User: The target is a cytoplasmic protein from Streptococcus, possibly a single domain of it: MTAISIIKPESYSTSHWSGGKTKELYISPKTSLYLERNFDFRLSSATVSLSESIFSDLRGYHRLIMTVDRSMTLLNLATHELKELDPFETFSFEGSDRIKSIGQCTDVNLIYNDNYLGQMEAVHKTNRSICSSMSIQMVYTLCDMTCTVDGQGAYLLKANHLLVIQNSSLSTPSKLELLPLKPCPKVIAIWAGLSCKKDSGYMIKGS

The starting minibinder is: QSIREEIAELIAQIARQIRTVKLVAENGGGNEKRPVNSDKPDPVDVRSDIAELRKLIRKLIAALEKL

Structure prediction before any mutation:
């Protein structure tokens, strides 16, 4: 069974803080809280106005991060390694890693626990089809568009809408087709996928 | 039917937001990033979380008026 929903900006939980603004685009379970560390996965976007900040300690979680506007430098405080992250480049790190973020930017962050596998990618206007066997797929739009799922439905999405696709029992790939309304940016959306490890028979293939 | 489901959802969201306000006020750091060398609650964050609670309450009132 496939469930499809659209979440709109007025539904995002938004917090302003002295270093910026954070929008919680999606959290699962819906009854969980970021601060209680009782969530399975969370998708968020933050605009950070500080020149330096530190990622909070999230032991037991994995993180995927990208920026959507400017580059960001990531400093691992334990290893002293530097990573220069260009816009729409995905970087993976552990929630317990001590990472300093350098540079003002807007980011998108997917956090998930050990029960899940996660992916996150930018969707370009020139390559706007997504085929994935992830049981949960999310599309955060950066422009107005329509989306079809397996050739069916014309879901109308405005910029900053979140399309959520949930397959409850199958690892069968779903094909998403994104058709941006013009004019549109080079990157039209952020795609995030999650699958529960218990339900992911396809992951037994040794990856 | 649909409005009753909306009301139930808003009540659940309000309960979550009350817990958030308490945790931020007590512990600080309700965000994925924090300022370097900050140990106390961020008053901007506390005010913002209260404003979000107020927004949810307004939505609930509007939904109840349609009932």
């Amino acid at each position: 069974m496939t469930a499809i929903s659209i979440i709109k900006p007025e539904s995002y939980s938004t917090s302003h803080w002295s270093g910026g603004k954070t929008k919680e685009l999606y959290i699962s379970p819906k009854t969980s809280l970021y601060l209680e560390r009782n969530f399975d996965f969370r998708l968020s976007s933050a605009t950070v106005s500080l020149s330096e900040s530190i990622f909070s300690d999230l032991r037991g979680y994995h993180r995927l991060i990208m920026t959507v506007d400017r580059s960001m430098t990531l400093l691992n405080l334990a290893t002293h390694e530097l990573k220069e992250l260009d816009p729409f480049e995905t970087f993976s790190f552990e929630g317990s890693d001590r990472i300093k973020s350098i540079g003002q930017c807007t980011d998108v962050n997917l956090i998930y626990n050990d029960n899940y596998l996660g992916q996150m990618e930018a969707v370009h206007k020139t390559n706007r089809s997504i085929c994935s066997s992830m049981s949960i797929q999310m599309v955060y739009t950066l422009c107005d568009m329509t989306c079809t799922v397996d050739g069916q439905g014309a879901y109308l999405l405005k910029a900053n809408h979140l399309l959520v696709i949930q397959n409850s029992s199958l690892s069968t790939p779903s094909k998403l087709e994104l058709l941006p309304l013009k004019p549109c940016p080079k990157v039209i959306a952020i795609w995030a996928g999650l699958s529960c490890k218990k339900d992911s028979g396809y992951m037994i293939k040794g990856s | 039917q649909s409005i009753r489901e909306e009301i139930a959802e808003l009540i659940a969201q309000i309960a979550r937001q009350i817990r958030t306000v308490k945790l931020v006020a007590e512990n600080g750091g309700g965000n994925e990033k924090r300022p370097v060398n900050s140990d106390k609650p961020d008053p901007v964050d506390v005010r913002s979380d209260i404003a979000e609670l107020r927004k949810l309450i307004r939505k609930l009132i509007a939904a109840l008026e349609k009932l």

Model: Every structure and outcome here is a computed prediction, not a measurement.

User: What does changing binder valine 44 to glutamate do? It rests against target His16, Trp17 and Ser18.

Model: The replacement is predicted to be harmless, and the start remains the parent sequence, the best design so far. Glu44 finds no lasting partner, suggesting that the valine's contacts are dispensable.

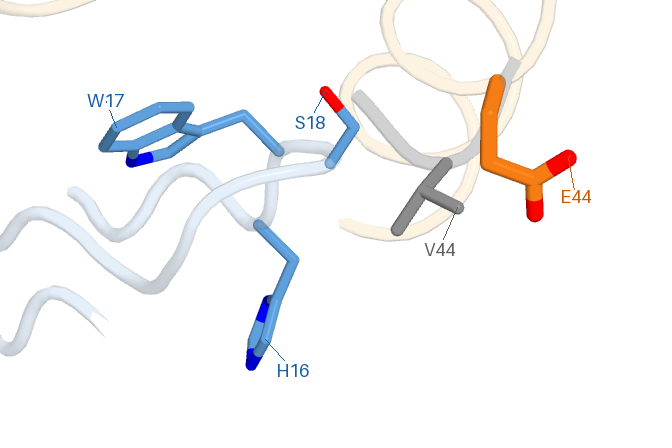
Valine 44 to glutamate near target His16, Trp17 and Ser18, with the old side chain gray, the new one orange and target residues blue. These views use one predicted model apiece and draw its polar contacts as dashes; some don't hold up in repeat predictions, and the text doesn't count them.

User: How about arginines 16 and 19 to tyrosine, in the binder's first helix? They form salt bridges with target Glu24 and Glu36, respectively, and hydrogen-bond to the backbone of its Lys30 to Ser32 loop.

Model: Predicted affinity is lower, so both are dropped. The binder cannot be placed reliably, but tyrosine may suit these carboxylates and backbone oxygens less than a positive group does.

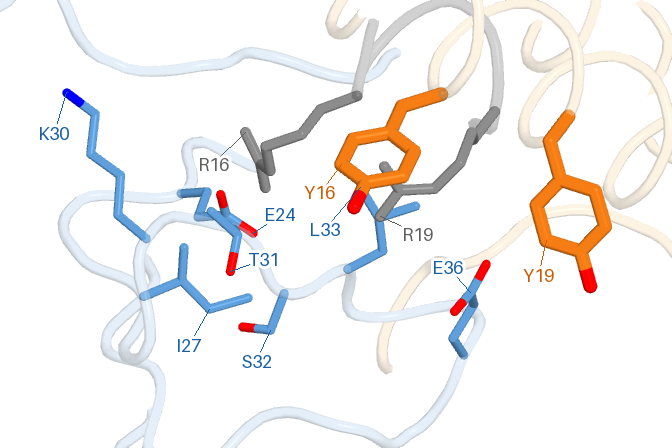
Arginines 16 and 19 to tyrosine, near target Glu24, Leu33 and Glu36.

User: And lysine 33 to proline, in the binder's loop? It lies against target Trp17 and Phe55, hydrogen-bonds to Ser101 and pairs with Asp107.

Model: This underperforms in silico and is discarded. Its placement is uncertain, though proline lacks the reach and charge for that pocket and may distort the loop.

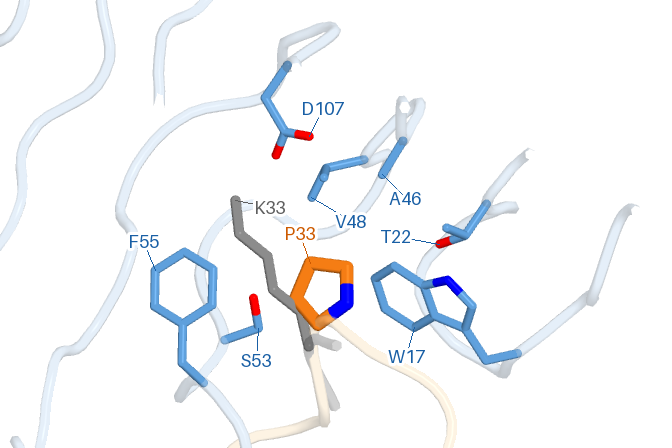
Lysine 33 to proline, near target Trp17, Phe55 and Asp107.

User: What about arginine 16 to isoleucine, arginine 19 to lysine and leucine 23 to arginine? The arginines hold the target loop, while the leucine meets target Leu35 and Glu36.

Model: The predicted effect is negative, and the parent sequence stays. No dependable arrangement emerges. Isoleucine's side chain cannot hydrogen-bond, which may contribute, but no replacement is isolated.

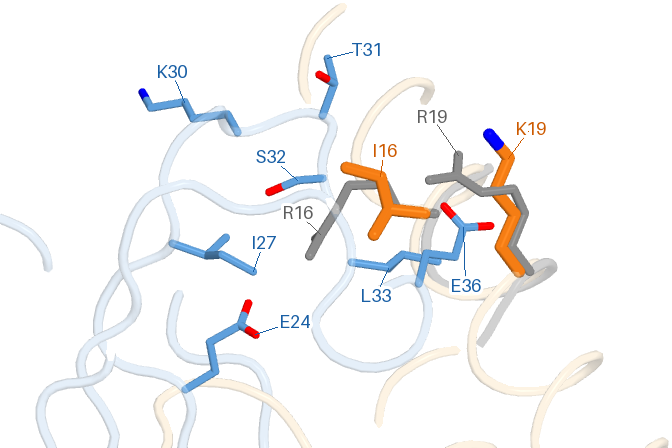
Arginine 16 to isoleucine and arginine 19 to lysine, overlaid on the parent's pose near target Glu24, Leu33 and Glu36.

User: This step combines isoleucine 11 to alanine, glutamate 32 to aspartate and lysine 59 to arginine. The isoleucine has no stable contact, the glutamate bonds to target Arg42, Ser44, Ser56 and Asn109, and the lysine to Glu10's backbone.

Model: Predicted affinity is about the same, so none is kept. Binder Asp32 retains target Ser56 and Asn109 and pairs with Arg63 instead of Arg42, which may compensate. Binder Arg59 still reaches Glu10.

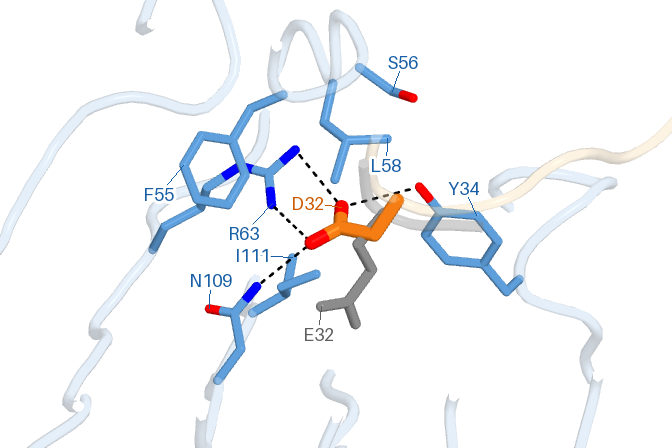
Glutamate 32 to aspartate, near target Tyr34, Ser56, Arg63 and Asn109.

User: What of valine 24 to arginine? This first-helix valine only grazes target Leu35.

Model: The predicted effect is neutral, and valine stays. The arginine leans on Leu35, apparently too peripheral a contact to help.

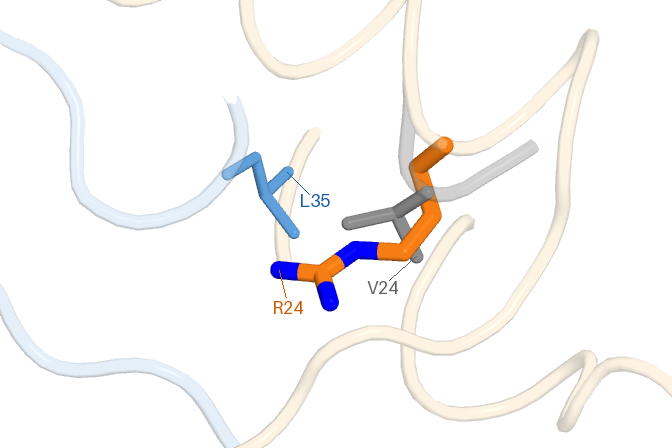
Valine 24 to arginine, beside target Leu35.

User: And arginine 16 to alanine, asparagine 31 to phenylalanine and glutamate 32 to aspartate? The arginine holds the target loop, the asparagine contacts target Trp17, Thr22 and Ser56, and the glutamate pairs with Arg42.

Model: The combination is predicted to be harmful and is dropped. Its contacts are uncertain. Since the aspartate is tolerated earlier, lost hydrogen bonds at binder positions 16 or 31 are likelier causes.

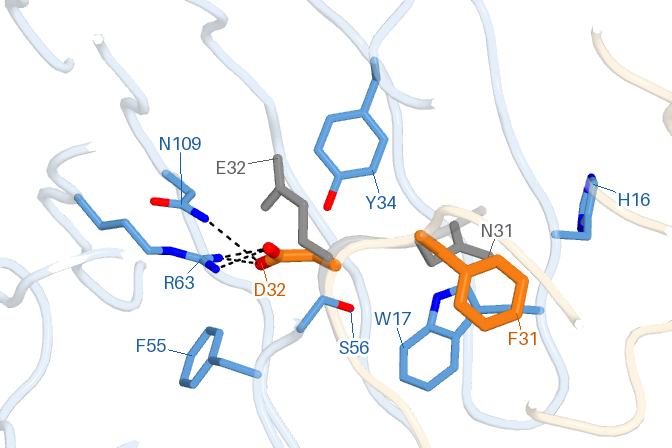
Glutamate 32 to aspartate and asparagine 31 to phenylalanine, near target Trp17, Tyr34 and Ser56.

User: What about arginine 16 to tyrosine alone? Besides pairing with target Glu24, it bonds to the Lys30 and Ser32 backbone and touches Thr31 and Leu33.

Model: The modelled interface deteriorates, so arginine stays. This replacement by itself leaves the binder without a reliable position. The target's backbone oxygens probably favor a flexible, positively charged donor over a rigid ring.

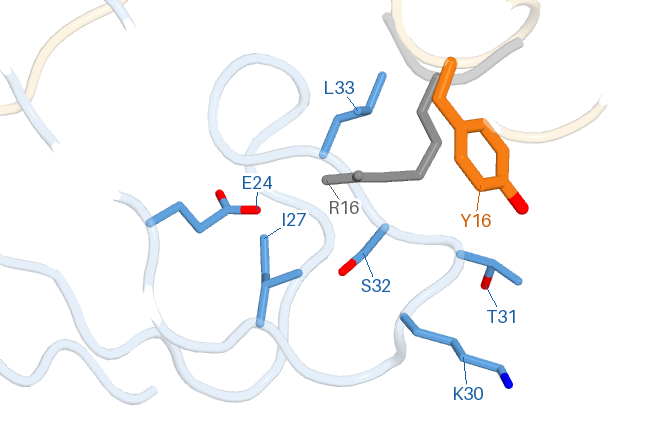
Arginine 16 to tyrosine, near target Glu24, Lys30 and Ser32.

User: How do threonine 20 to tyrosine, asparagine 31 to isoleucine and serine 48 to asparagine fare? The threonine brushes target Leu33 and Leu35, the asparagine bonds to Thr22, and the serine to His16's backbone.

Model: They underperform in silico and are set aside. No trustworthy pose shows why. Making binder Asn31 hydrophobic again accompanies a decline, though the other replacements could be responsible.

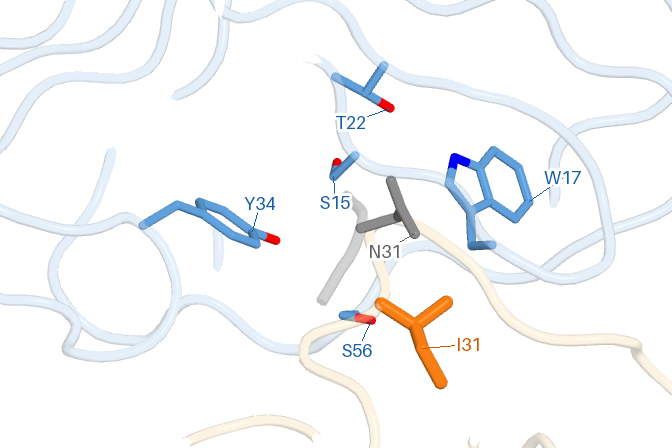
Asparagine 31 to isoleucine, near target Trp17, Thr22 and Ser56.

User: And aspartate 45 to glutamate, in the binder's second helix? It hydrogen-bonds to target Ser15 and touches Trp17.

Model: Predicted affinity is much higher, and this becomes the parent sequence. Glu45 stays against Trp17 but gives up Ser15. Binder Asn31 gains a hydrogen bond to Trp17, binder Lys33 loses contact with that ring, and binder Val36 meets target Ser53. The longer side chain may let the loop settle differently, but these shifts do not readily explain so large a gain.

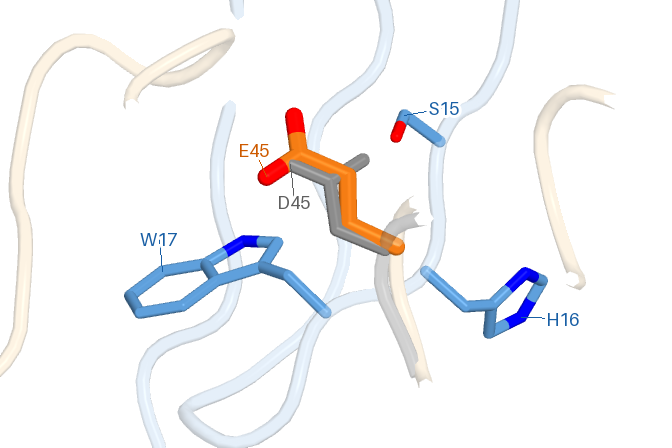
Aspartate 45 to glutamate, near target Ser15, His16 and Trp17.

User: What about valine 24 to phenylalanine, where the valine just skims target Leu35?

Model: The predicted effect is negative, so valine remains. The ring makes no closer contact, and binder Asn31 switches its hydrogen bond from target Trp17 to Ser15. Because arginine is tolerated here, ring shape may matter more than size.

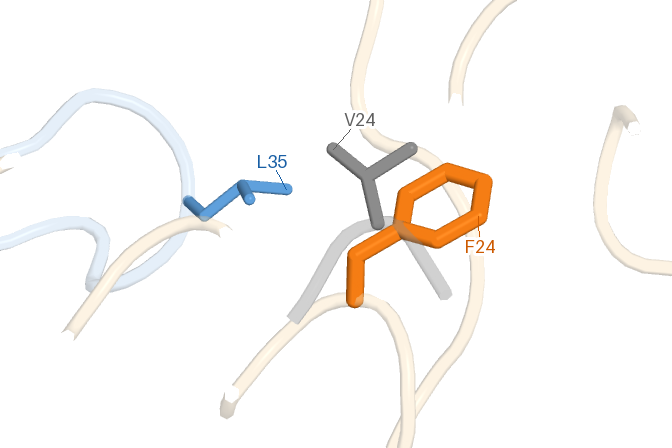
Valine 24 to phenylalanine, beside target Leu35.

User: This step changes alanine 12 to leucine and lysines 55 and 59 to arginine. Of these, only Lys59 has even a faint contact, with target Glu10.

Model: The modelled interface improves, and all three are carried forward. Binder Leu12 nestles against target Lys30 and Thr31, while both arginines hydrogen-bond to Glu10's backbone. Added anchoring on both helices plausibly helps, though the credit cannot be divided.

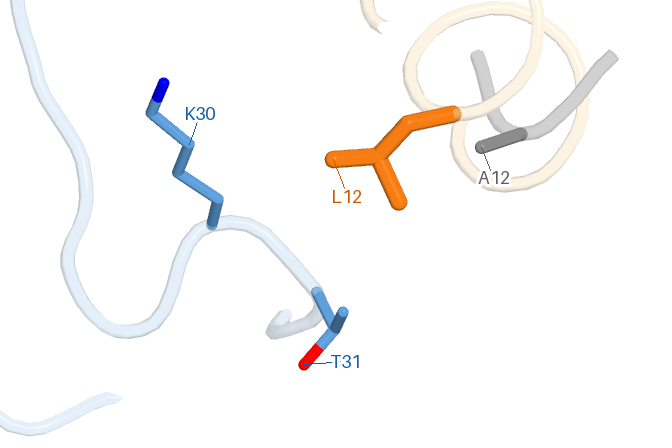
Alanine 12 to leucine, near target Lys30 and Thr31.

User: And arginine 19 to histidine with arginine 34 to leucine? The former pairs with target Glu36 and bonds to Thr31's backbone, and the latter bonds backbone to backbone with Ile54.

Model: Predicted affinity is far lower, and neither is kept. Binder Leu34 preserves the backbone bond. Binder His19 loses Thr31 and only hydrogen-bonds and packs with Glu36, while binder Glu9 loses its salt bridge to target Lys30. The shorter, mostly neutral histidine is the likelier culprit, but it is not tested alone.

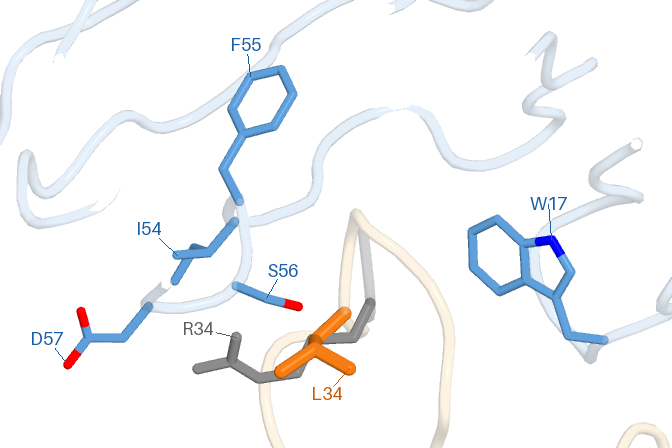
Arginine 34 to leucine, near target Ile54, Phe55 and Ser56.

User: How about glutamate 9 to aspartate with arginine 16 to lysine? They form salt bridges with target Lys30 and Glu24, respectively.

Model: The pair outperforms the parent sequence in silico and is adopted. Both salt bridges disappear, yet binder Lys16 keeps the backbone bonds to target Lys30 and Ser32. Those bonds may matter more than reaching Glu24, although the contacts leave the gain itself unexplained.

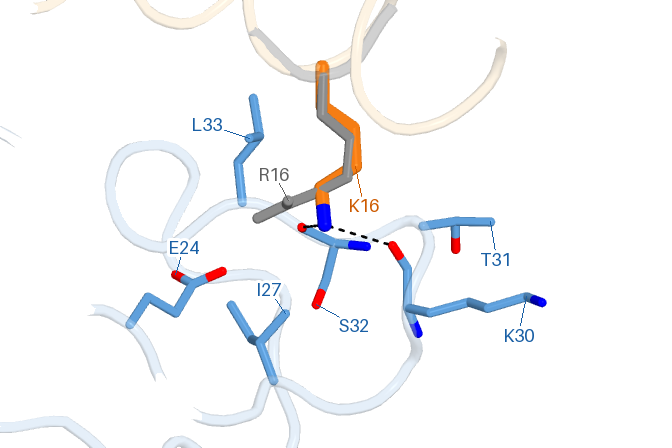
Arginine 16 to lysine, near target Glu24, Lys30 and Ser32.

User: What of glycine 30 to alanine with lysine 33 to arginine? The loop glycine grazes target Tyr34 and Leu35, and the lysine reaches Ser101 and Asp107.

Model: This step is predicted to be harmful and is rejected. Binder Ala30 meets Leu35 and binder Arg33 retains both partners, but binder Asn31 loses a backbone hydrogen bond to Tyr34. Either reduced flexibility or a bulkier charged group may strain the loop.

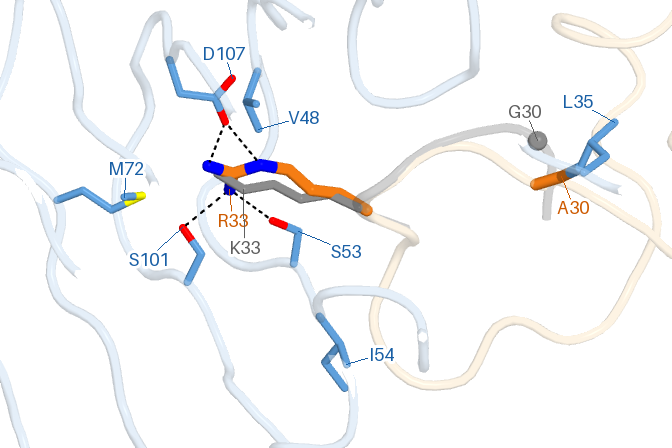
Lysine 33 to arginine and glycine 30 to alanine, near target Leu35, Ser101 and Asp107.

User: And glutamate 32 to aspartate with isoleucine 61 to glutamate? Binder Glu32 pairs with target Arg42, while the isoleucine has no regular target partner.

Model: Predicted affinity is essentially unchanged, and the parent sequence stands. Binder Asp32 again turns to target Arg63, and binder Glu61 stays unengaged, so either acid seems acceptable at position 32.

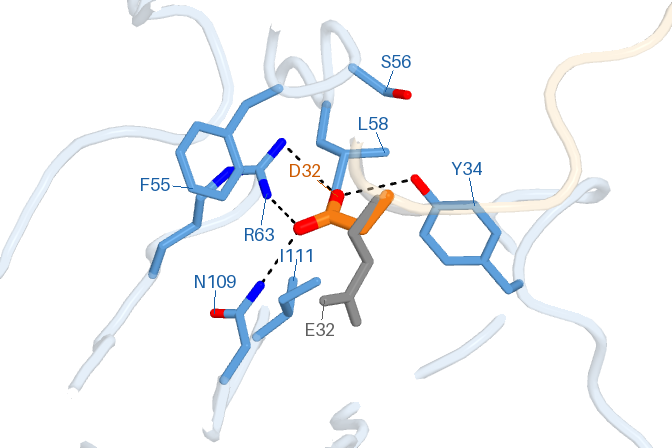
Glutamate 32 to aspartate, near target Tyr34, Arg63 and Asn109.

User: Which design is best overall, and what does this target want?

Model: The best carries Asp9, Leu12, Lys16, Glu45, Arg55 and Arg59, with predicted affinity far above the start: QSIREEIADLILQIAKQIRTVKLVAENGGGNEKRPVNSDKPDPVEVRSDIAELRRLIRRLIAALEKL

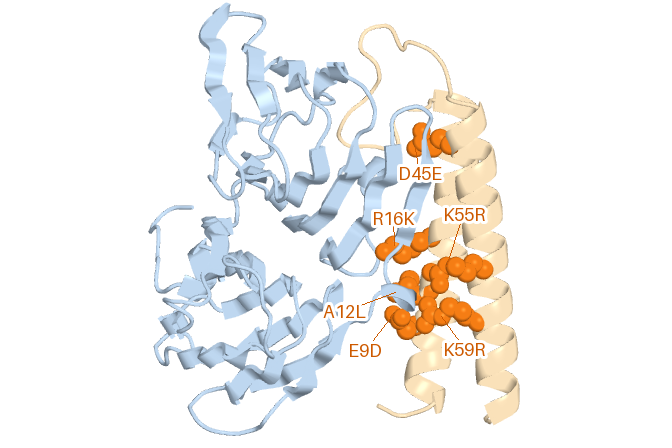
The final complex, with the target pale blue, the binder pale orange and side chains that differ from the start as orange spheres.

The predictions favor a binder loop with polar Asn31 beside target Trp17, an acid at 32 facing target Arg42 or Arg63, and Lys33 reaching target Asp107, supported by backbone bonds to target Ile54 and Ser56.

On the first helix, they favor flexible positive side chains at 16, for the target's Lys30 and Ser32 backbone, and at 19, for its Glu36, flanked by leucines at 12 and 23. On the second, glutamate at 45 against target Trp17 gives the clearest single gain, and arginines at 55 and 59 suit the backbone around target Glu10.

They disfavor tyrosine at binder position 16, phenylalanine at 24 and proline at 33. Combined replacements also argue, less certainly, against hydrophobic residues at 16 or 31, histidine at 19, and alanine at 30 together with arginine at 33.